# Substitutions in a nanobody against a Trichomonas vaginalis KilA-N domain protein

The target is a KilA-N domain-containing protein from Trichomonas vaginalis, possibly one domain of it: MEKKLHAKDEVMKAKDKSIQKRIPRSVPKGKEKNYKYMIYTEEMENEEDRDMVMLHLVRRNNKSFYDLAKIYKSDRNWFYRENLPISMTPNEDVKQIVQDTLPQTHYDMKGCTILTFKEDLPLLKEKITEYFDNFKQVE

The starting binder is a 116-residue nanobody: QVQLQESGGGLVQAGGSLRLSCAASGNLSSYNFAGWYRQAPGKEREFVAGIFGTRTNYADSVKGRFTISRDNAKNTVYLQMNSLKPEDTAVYYCAARNLLSPFPYWGQGTQVTVSS

This is the structural model for those sequences.
């Protein structure tokens, strides 16, 4: 309901966070983008929250992605992109998308973890996919 | 912070009904989960019913007999208990939490006794 006005403010917050990163991350110089991004799932153990799922947000370069290889190859790999530029802030932008898409009572967030309903996953995946696809369309 | 107070417990014959209320001080909607748990003597506290946003979930032992609901205007959560059985005898506790937080807020509990 009243979230439409809040969504505009959240977009401005995402832009502000991008500006706050005035120091570029250490990235090897080259022609190609070299960041990988994955959102992987963790199942809830209790019957009371069996309808819910944890989403873990991770951004890695090629060297540090090794620790995630088992998860990447498993059913827990829910969303994956590679060859991302350093200018993207995917963790912050994905969190913003969740806030813009779902009522506050449908999720919780702490650090790089999002708790949400399994039923909401198709809509979130649609919106997250649009974000990454639209980013590619911007030269 | 939220403080929770249960009411509506009591003695009822098997087959009867009771409606429990959980009134919150503070904004209950700041928490993504509100629910009911129960504890019988000598047993661990167990989940009964919960509400996340618009969705409800029930323990298998009460499904079809109990209904959880929420009244946003009254900042209150209800548990309608129908077709009560002696096995439903317990202290019933209201809880509210955010699911990534380790600490639920608990009410003081209300006794429900179902006689055969």

Numbering runs sequentially along each chain, without an antibody scheme. All structures and outcomes here are computed predictions, and none comes from an assay.

The target site combines a hydrophobic patch on strands (M52, M54, M109, L115, F117) with an acidic stretch (E45, E48, D49, D51). Target T105, H106, D108, K110 and E119 offer further polar partners.

At the start, binder F52 in CDR2 and L99 and L100 in CDR3 cover the patch. Binder Y37, F47, N57 and R97 gather around target E48, while binder R55 pairs with target E119. Each variant is built on, and compared with, the working design, meaning the best so far.

## N98P/L100M

In the prediction, N98P/L100M looks like a step backward. Binder N98 only grazes target D108, but binder L100 lies against target D108, M109 and L115 and makes a backbone hydrogen bond to D108. The variant cannot be placed reliably on the target. Proline may restrict CDR3 unhelpfully, though either substitution could be responsible.

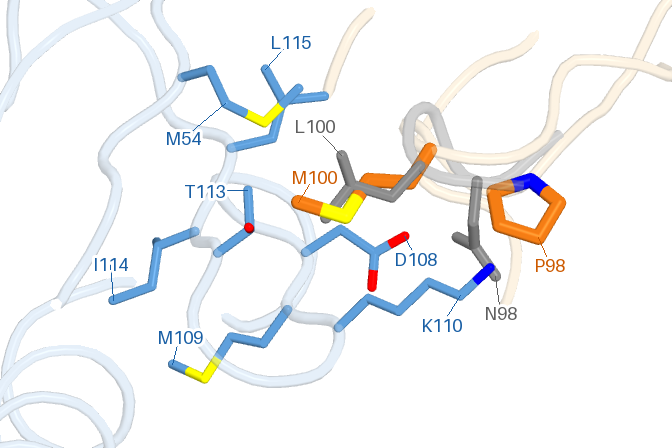
L100M and N98P are shown with old side chains in gray, new ones in orange, and target residues, including D108, M109 and L115, in blue. Throughout, dashed lines are the polar contacts of just the one model drawn; the text counts only contacts that most of the models share.

## R55K/N98F

Computationally, the binder carrying R55K/N98F compares unfavorably with the working design. In CDR2, R55 rests on target F117 and forms a salt bridge with target E119. Lysine keeps the charge but lacks the flat guanidinium group, while phenylalanine adds bulk to CDR3. No dependable pose emerges to show which matters.

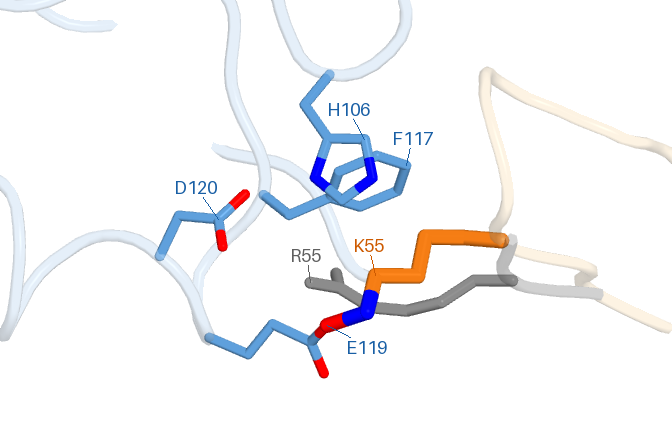
R55K is shown beside target H106, F117 and E119.

## R55T/Y58L

Put simply, R55T/Y58L is predicted to make the binder stick less tightly. Both positions are in CDR2, where Y58 merely brushes target R50. Short, neutral threonine cannot replace the salt bridge to target E119, a plausible cost, although the variant's placement is uncertain and Y58L may contribute.

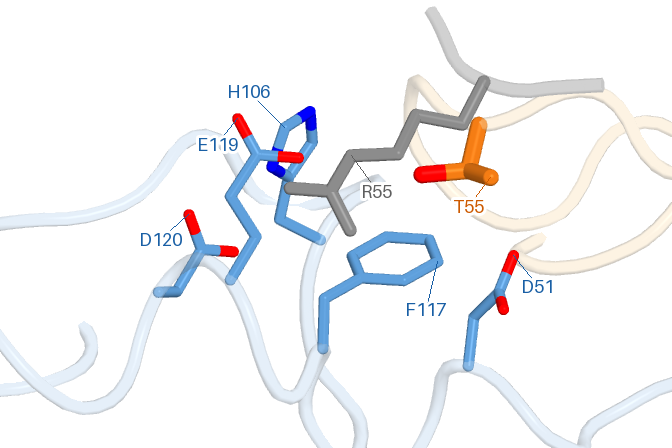
R55T is laid onto the earlier design's pose, near target H106, F117 and E119.

## L100N

Note that L100N weakens predicted affinity. It exchanges the CDR3 leucine touching target M109 and L115 for a polar amide of similar size. The new contacts cannot be assigned with confidence, but this single substitution suggests that the position needs a nonpolar side chain.

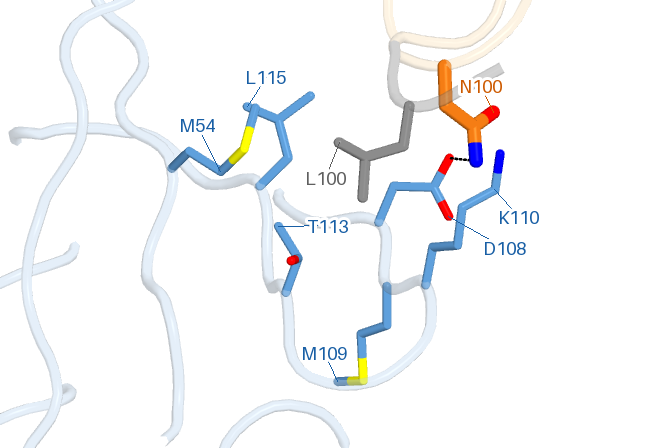
L100N is shown with target D108, M109 and L115.

## F52W/T54Y

Set against the working design, F52W/T54Y is judged about equivalent in modelled binding. In CDR2, F52 touches target M52 and F117; tryptophan keeps only the F117 packing and adds a hydrogen bond to the target E48 backbone. Binder T54 hardly reaches target H106, whereas tyrosine lies against target H106 and F117 and hydrogen-bonds to E119. Gains and losses may cancel, and neither substitution is kept.

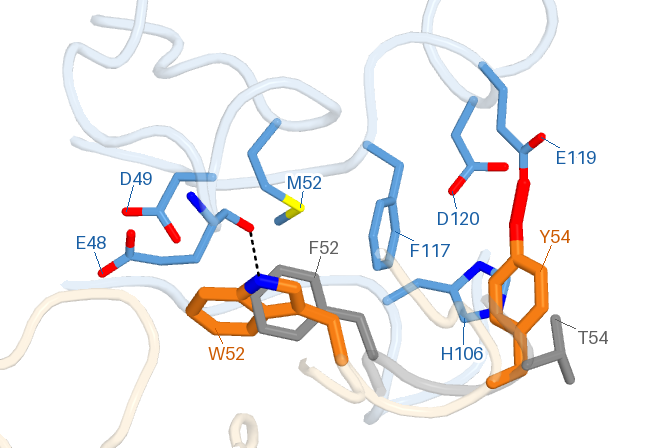
F52W and T54Y are shown among target E48, M52, H106, F117 and E119.

## N57K/P102N

Predicted binding by N57K/P102N surpasses that of the working design. Lysine in CDR2 preserves the asparagine's hydrogen bond to the target E48 backbone and adds salt bridges to target D49 and D51. Elsewhere, binder F52 gains target L115, and binder R55 loses its packing against target E119.

A positive charge beside the acidic stretch is the likeliest explanation. However, P102N could help by freeing the CDR3 backbone, even though neither residue there holds a steady target contact. Both substitutions are carried forward.

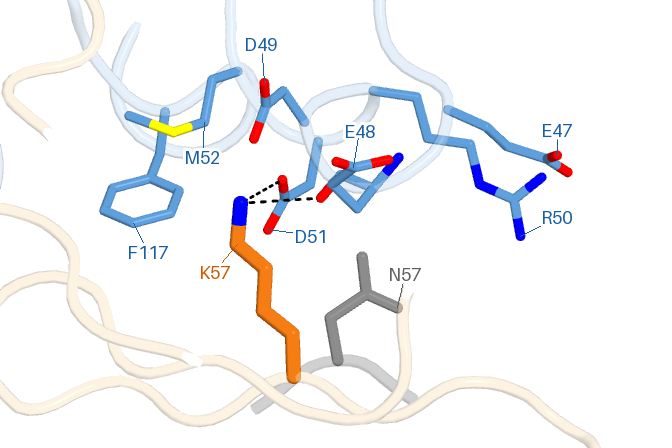
N57K is shown with target E48, D49 and D51.

## L99F/L100I

As modelled, L99F/L100I looks like a setback. In CDR3, L99 sits against target L115, but phenylalanine only skims it and target D108. Isoleucine at binder position 100 trades target M54 for T113. Although binder N32 and T54 gain contacts, binder F52 loses target L115 and binder K57 loses its bridge to target D49. The pair may fit the patch less snugly.

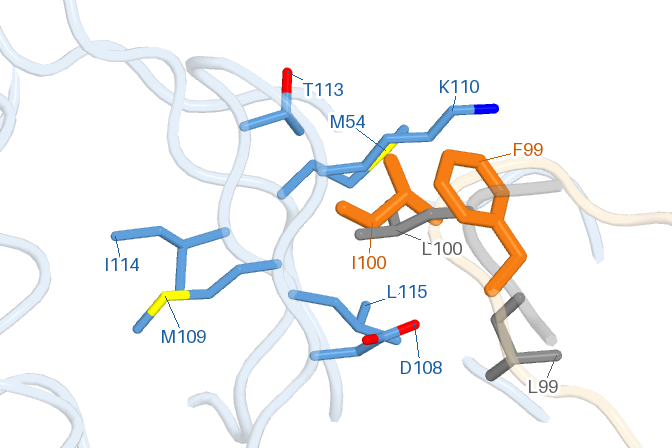
L99F and L100I are shown against target M54, D108, T113 and L115.

## K57N/L100M

Computationally, K57N/L100M binds far less favorably than the working design, and no trustworthy pose is found. Restoring asparagine in CDR2 removes the charge that pairs with target D49 and D51, while methionine puts a more flexible side chain at a CDR3 packing position. Either could contribute.

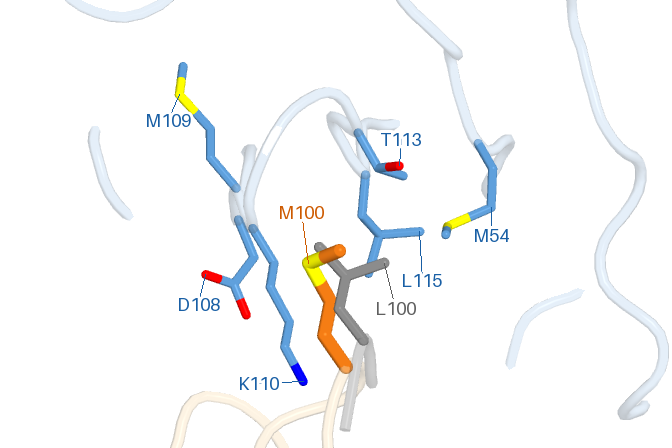
L100M is shown near target M54, M109 and L115.

## L100F

In short, L100F is predicted to make the binder stick far more tightly. Phenylalanine retains contact with target D108, M109, K110 and L115 and exchanges M54 for T113. Further along CDR3, binder N102 now hydrogen-bonds to target E45 and N46.

Isoleucine reaches the same target residues in L99F/L100I, so their identity alone explains little. The broad, rigid ring may cover them better and settle the loop so that N102 can engage. L100F joins the working design.

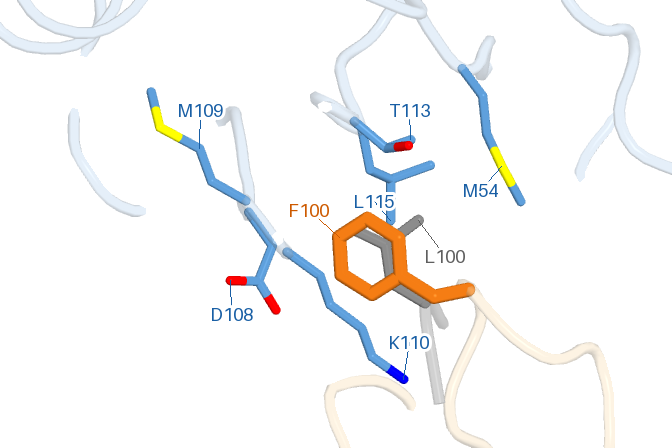
L100F is shown with target D108, M109, K110, T113 and L115.

## L99F

Note that L99F alone greatly weakens computed affinity. Phenylalanine keeps the leucine's contacts with target M52 and L115, and the backbones of binder F99 and F100 gain hydrogen bonds to target D108. But the pose shifts: binder N32 loses its hydrogen bond to target D108, and binder F52 leaves target Y107 and L115. The larger ring seems to fit at the expense of the other loops.

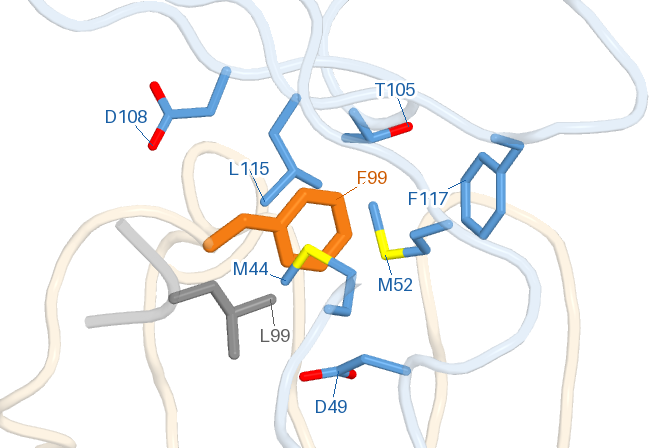
L99F is shown among target M52, D108, L115 and F117.

## F33Y/L99F

Compared with the working design, F33Y/L99F is judged far worse in predicted binding. In CDR1, F33 grazes target D49, and tyrosine finds no steady partner. Binder F99 again touches target M52 and L115, but binder Y37 loses packing against target E48, and binder N102 loses both hydrogen bonds. F33Y evidently fails to rescue L99F.

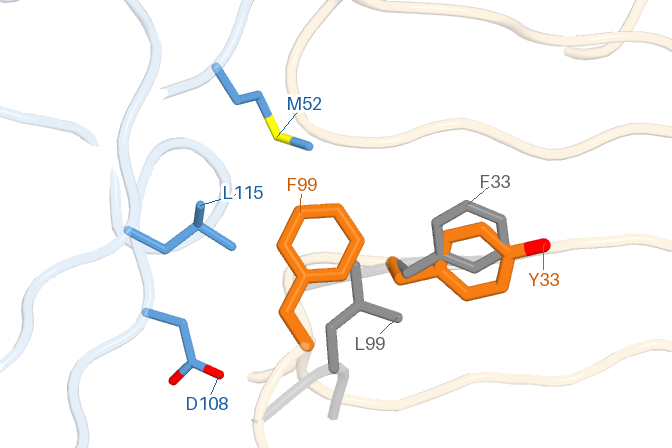
L99F and F33Y are shown with target M52, D108 and L115, with the old binder laid onto the new pose.

## L99P

Modelled binding by L99P trails far behind that of the working design. Proline keeps target L115 but loses target M52, and new contacts from binder R55 to target H106 and binder F100 to target M54 do not compensate. Its short reach and constrained backbone probably suit this CDR3 position poorly.

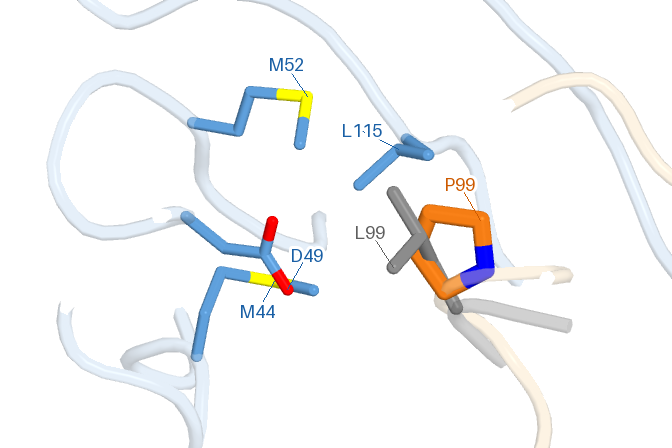
L99P is shown beside target M44, D49, M52 and L115.

## G53Q/P104S

In the prediction, G53Q/P104S looks like an improvement. Glycine in CDR2 has no lasting target contact, whereas glutamine leans on target T105 and hydrogen-bonds to the target Y107 backbone. Binder position 104, in CDR3, has no steady partner before or after. The glutamine's long, polar side chain offers the visible explanation, but removing the proline may also matter. Both substitutions are kept.

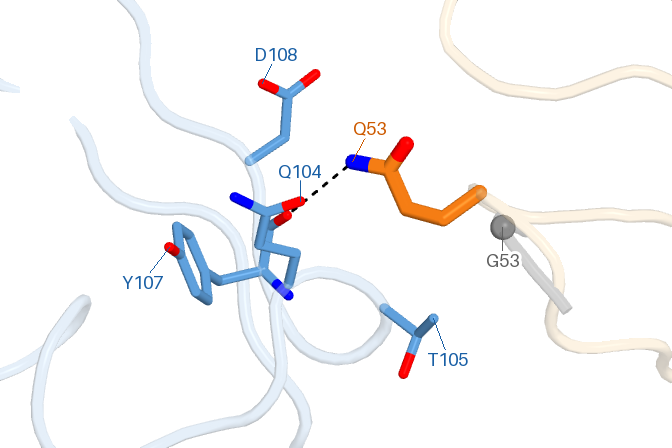
G53Q is shown with target Q104, T105, Y107 and D108.

## R55K/L99F

Computationally, R55K/L99F binds less favorably than the working design. Lysine keeps target F117 and the E119 salt bridge but loses the arginine's packing and hydrogen bond with target H106. Binder F99 adds target M44 and D49, while binder N102 loses its bond to target E45. Since L99F is unfavorable alone, the effect of R55K remains unclear.

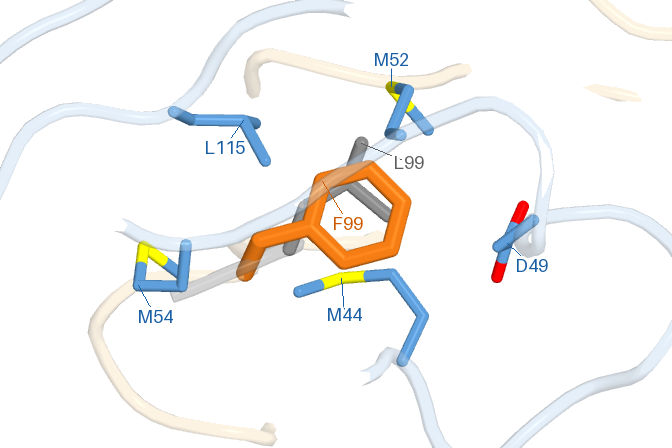
L99F is shown among target M44, D49, M52 and L115.

## N98D/L99W

Put simply, N98D/L99W is expected to make the binder stick far less tightly. In CDR3, aspartate turns a glancing contact with target K110 into a salt bridge. Tryptophan keeps target M52 and L115, adds M44 and D49, and hydrogen-bonds to D49. Binder K57 and F100 also gain contacts, while binder N102 loses target E45. These contacts do not explain so large a decline, though crowding by tryptophan is possible.

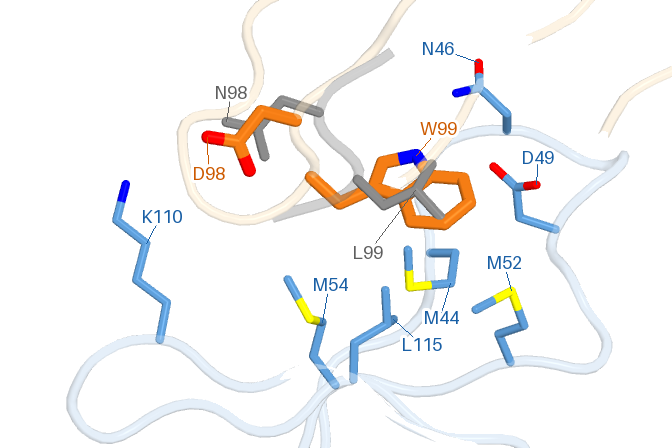
N98D and L99W are shown with target M44, D49, M52, K110 and L115.

## The design carrying G53Q/N57K/L100F/P102N/P104S

The best design overall has a confidently modelled interface and is predicted to bind far better than the start: QVQLQESGGGLVQAGGSLRLSCAASGNLSSYNFAGWYRQAPGKEREFVAGIFQTRTKYADSVKGRFTISRDNAKNTVYLQMNSLKPEDTAVYYCAARNLFSNFSYWGQGTQVTVSS

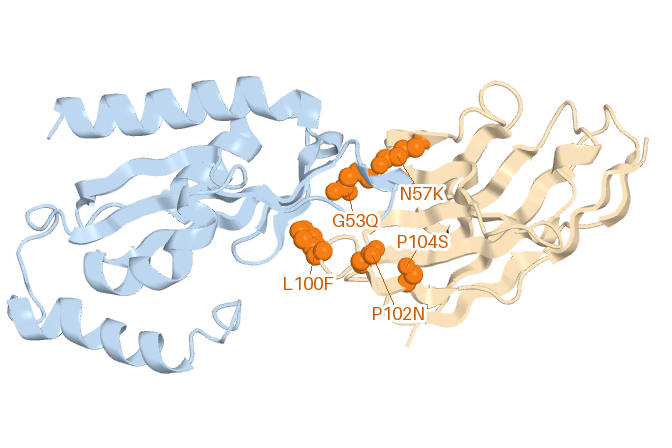
The whole complex shows the target in pale blue, the binder in pale orange, and side chains that differ from the start as orange spheres.

## What this target wants from a binder

On the hydrophobic patch, the predictions favor an aromatic residue at binder position 52, leucine at 99 and phenylalanine at 100. The neighboring CDR3 positions differ sharply: the same leucine-to-phenylalanine substitution gives a large predicted gain at 100 and a large loss at 99.

Around the patch, they favor positive side chains facing acids: binder R55 with target E119, K57 with target D51, and R97 with target E48 and D49. Framework aromatics Y37 and F47 also hold target E48. Amides complete the rim, with binder N32 bonding to target D108, Q53 to the target Y107 backbone, and N102 to target E45 and N46. Of these, Q53, K57 and N102 arrive in paired substitutions, so their individual value is inferred.

The predictions argue against aromatic bulk or proline at binder position 99, asparagine at 100 and, less certainly, replacing R55. They favor new contacts that leave the existing ones across all three loops largely intact.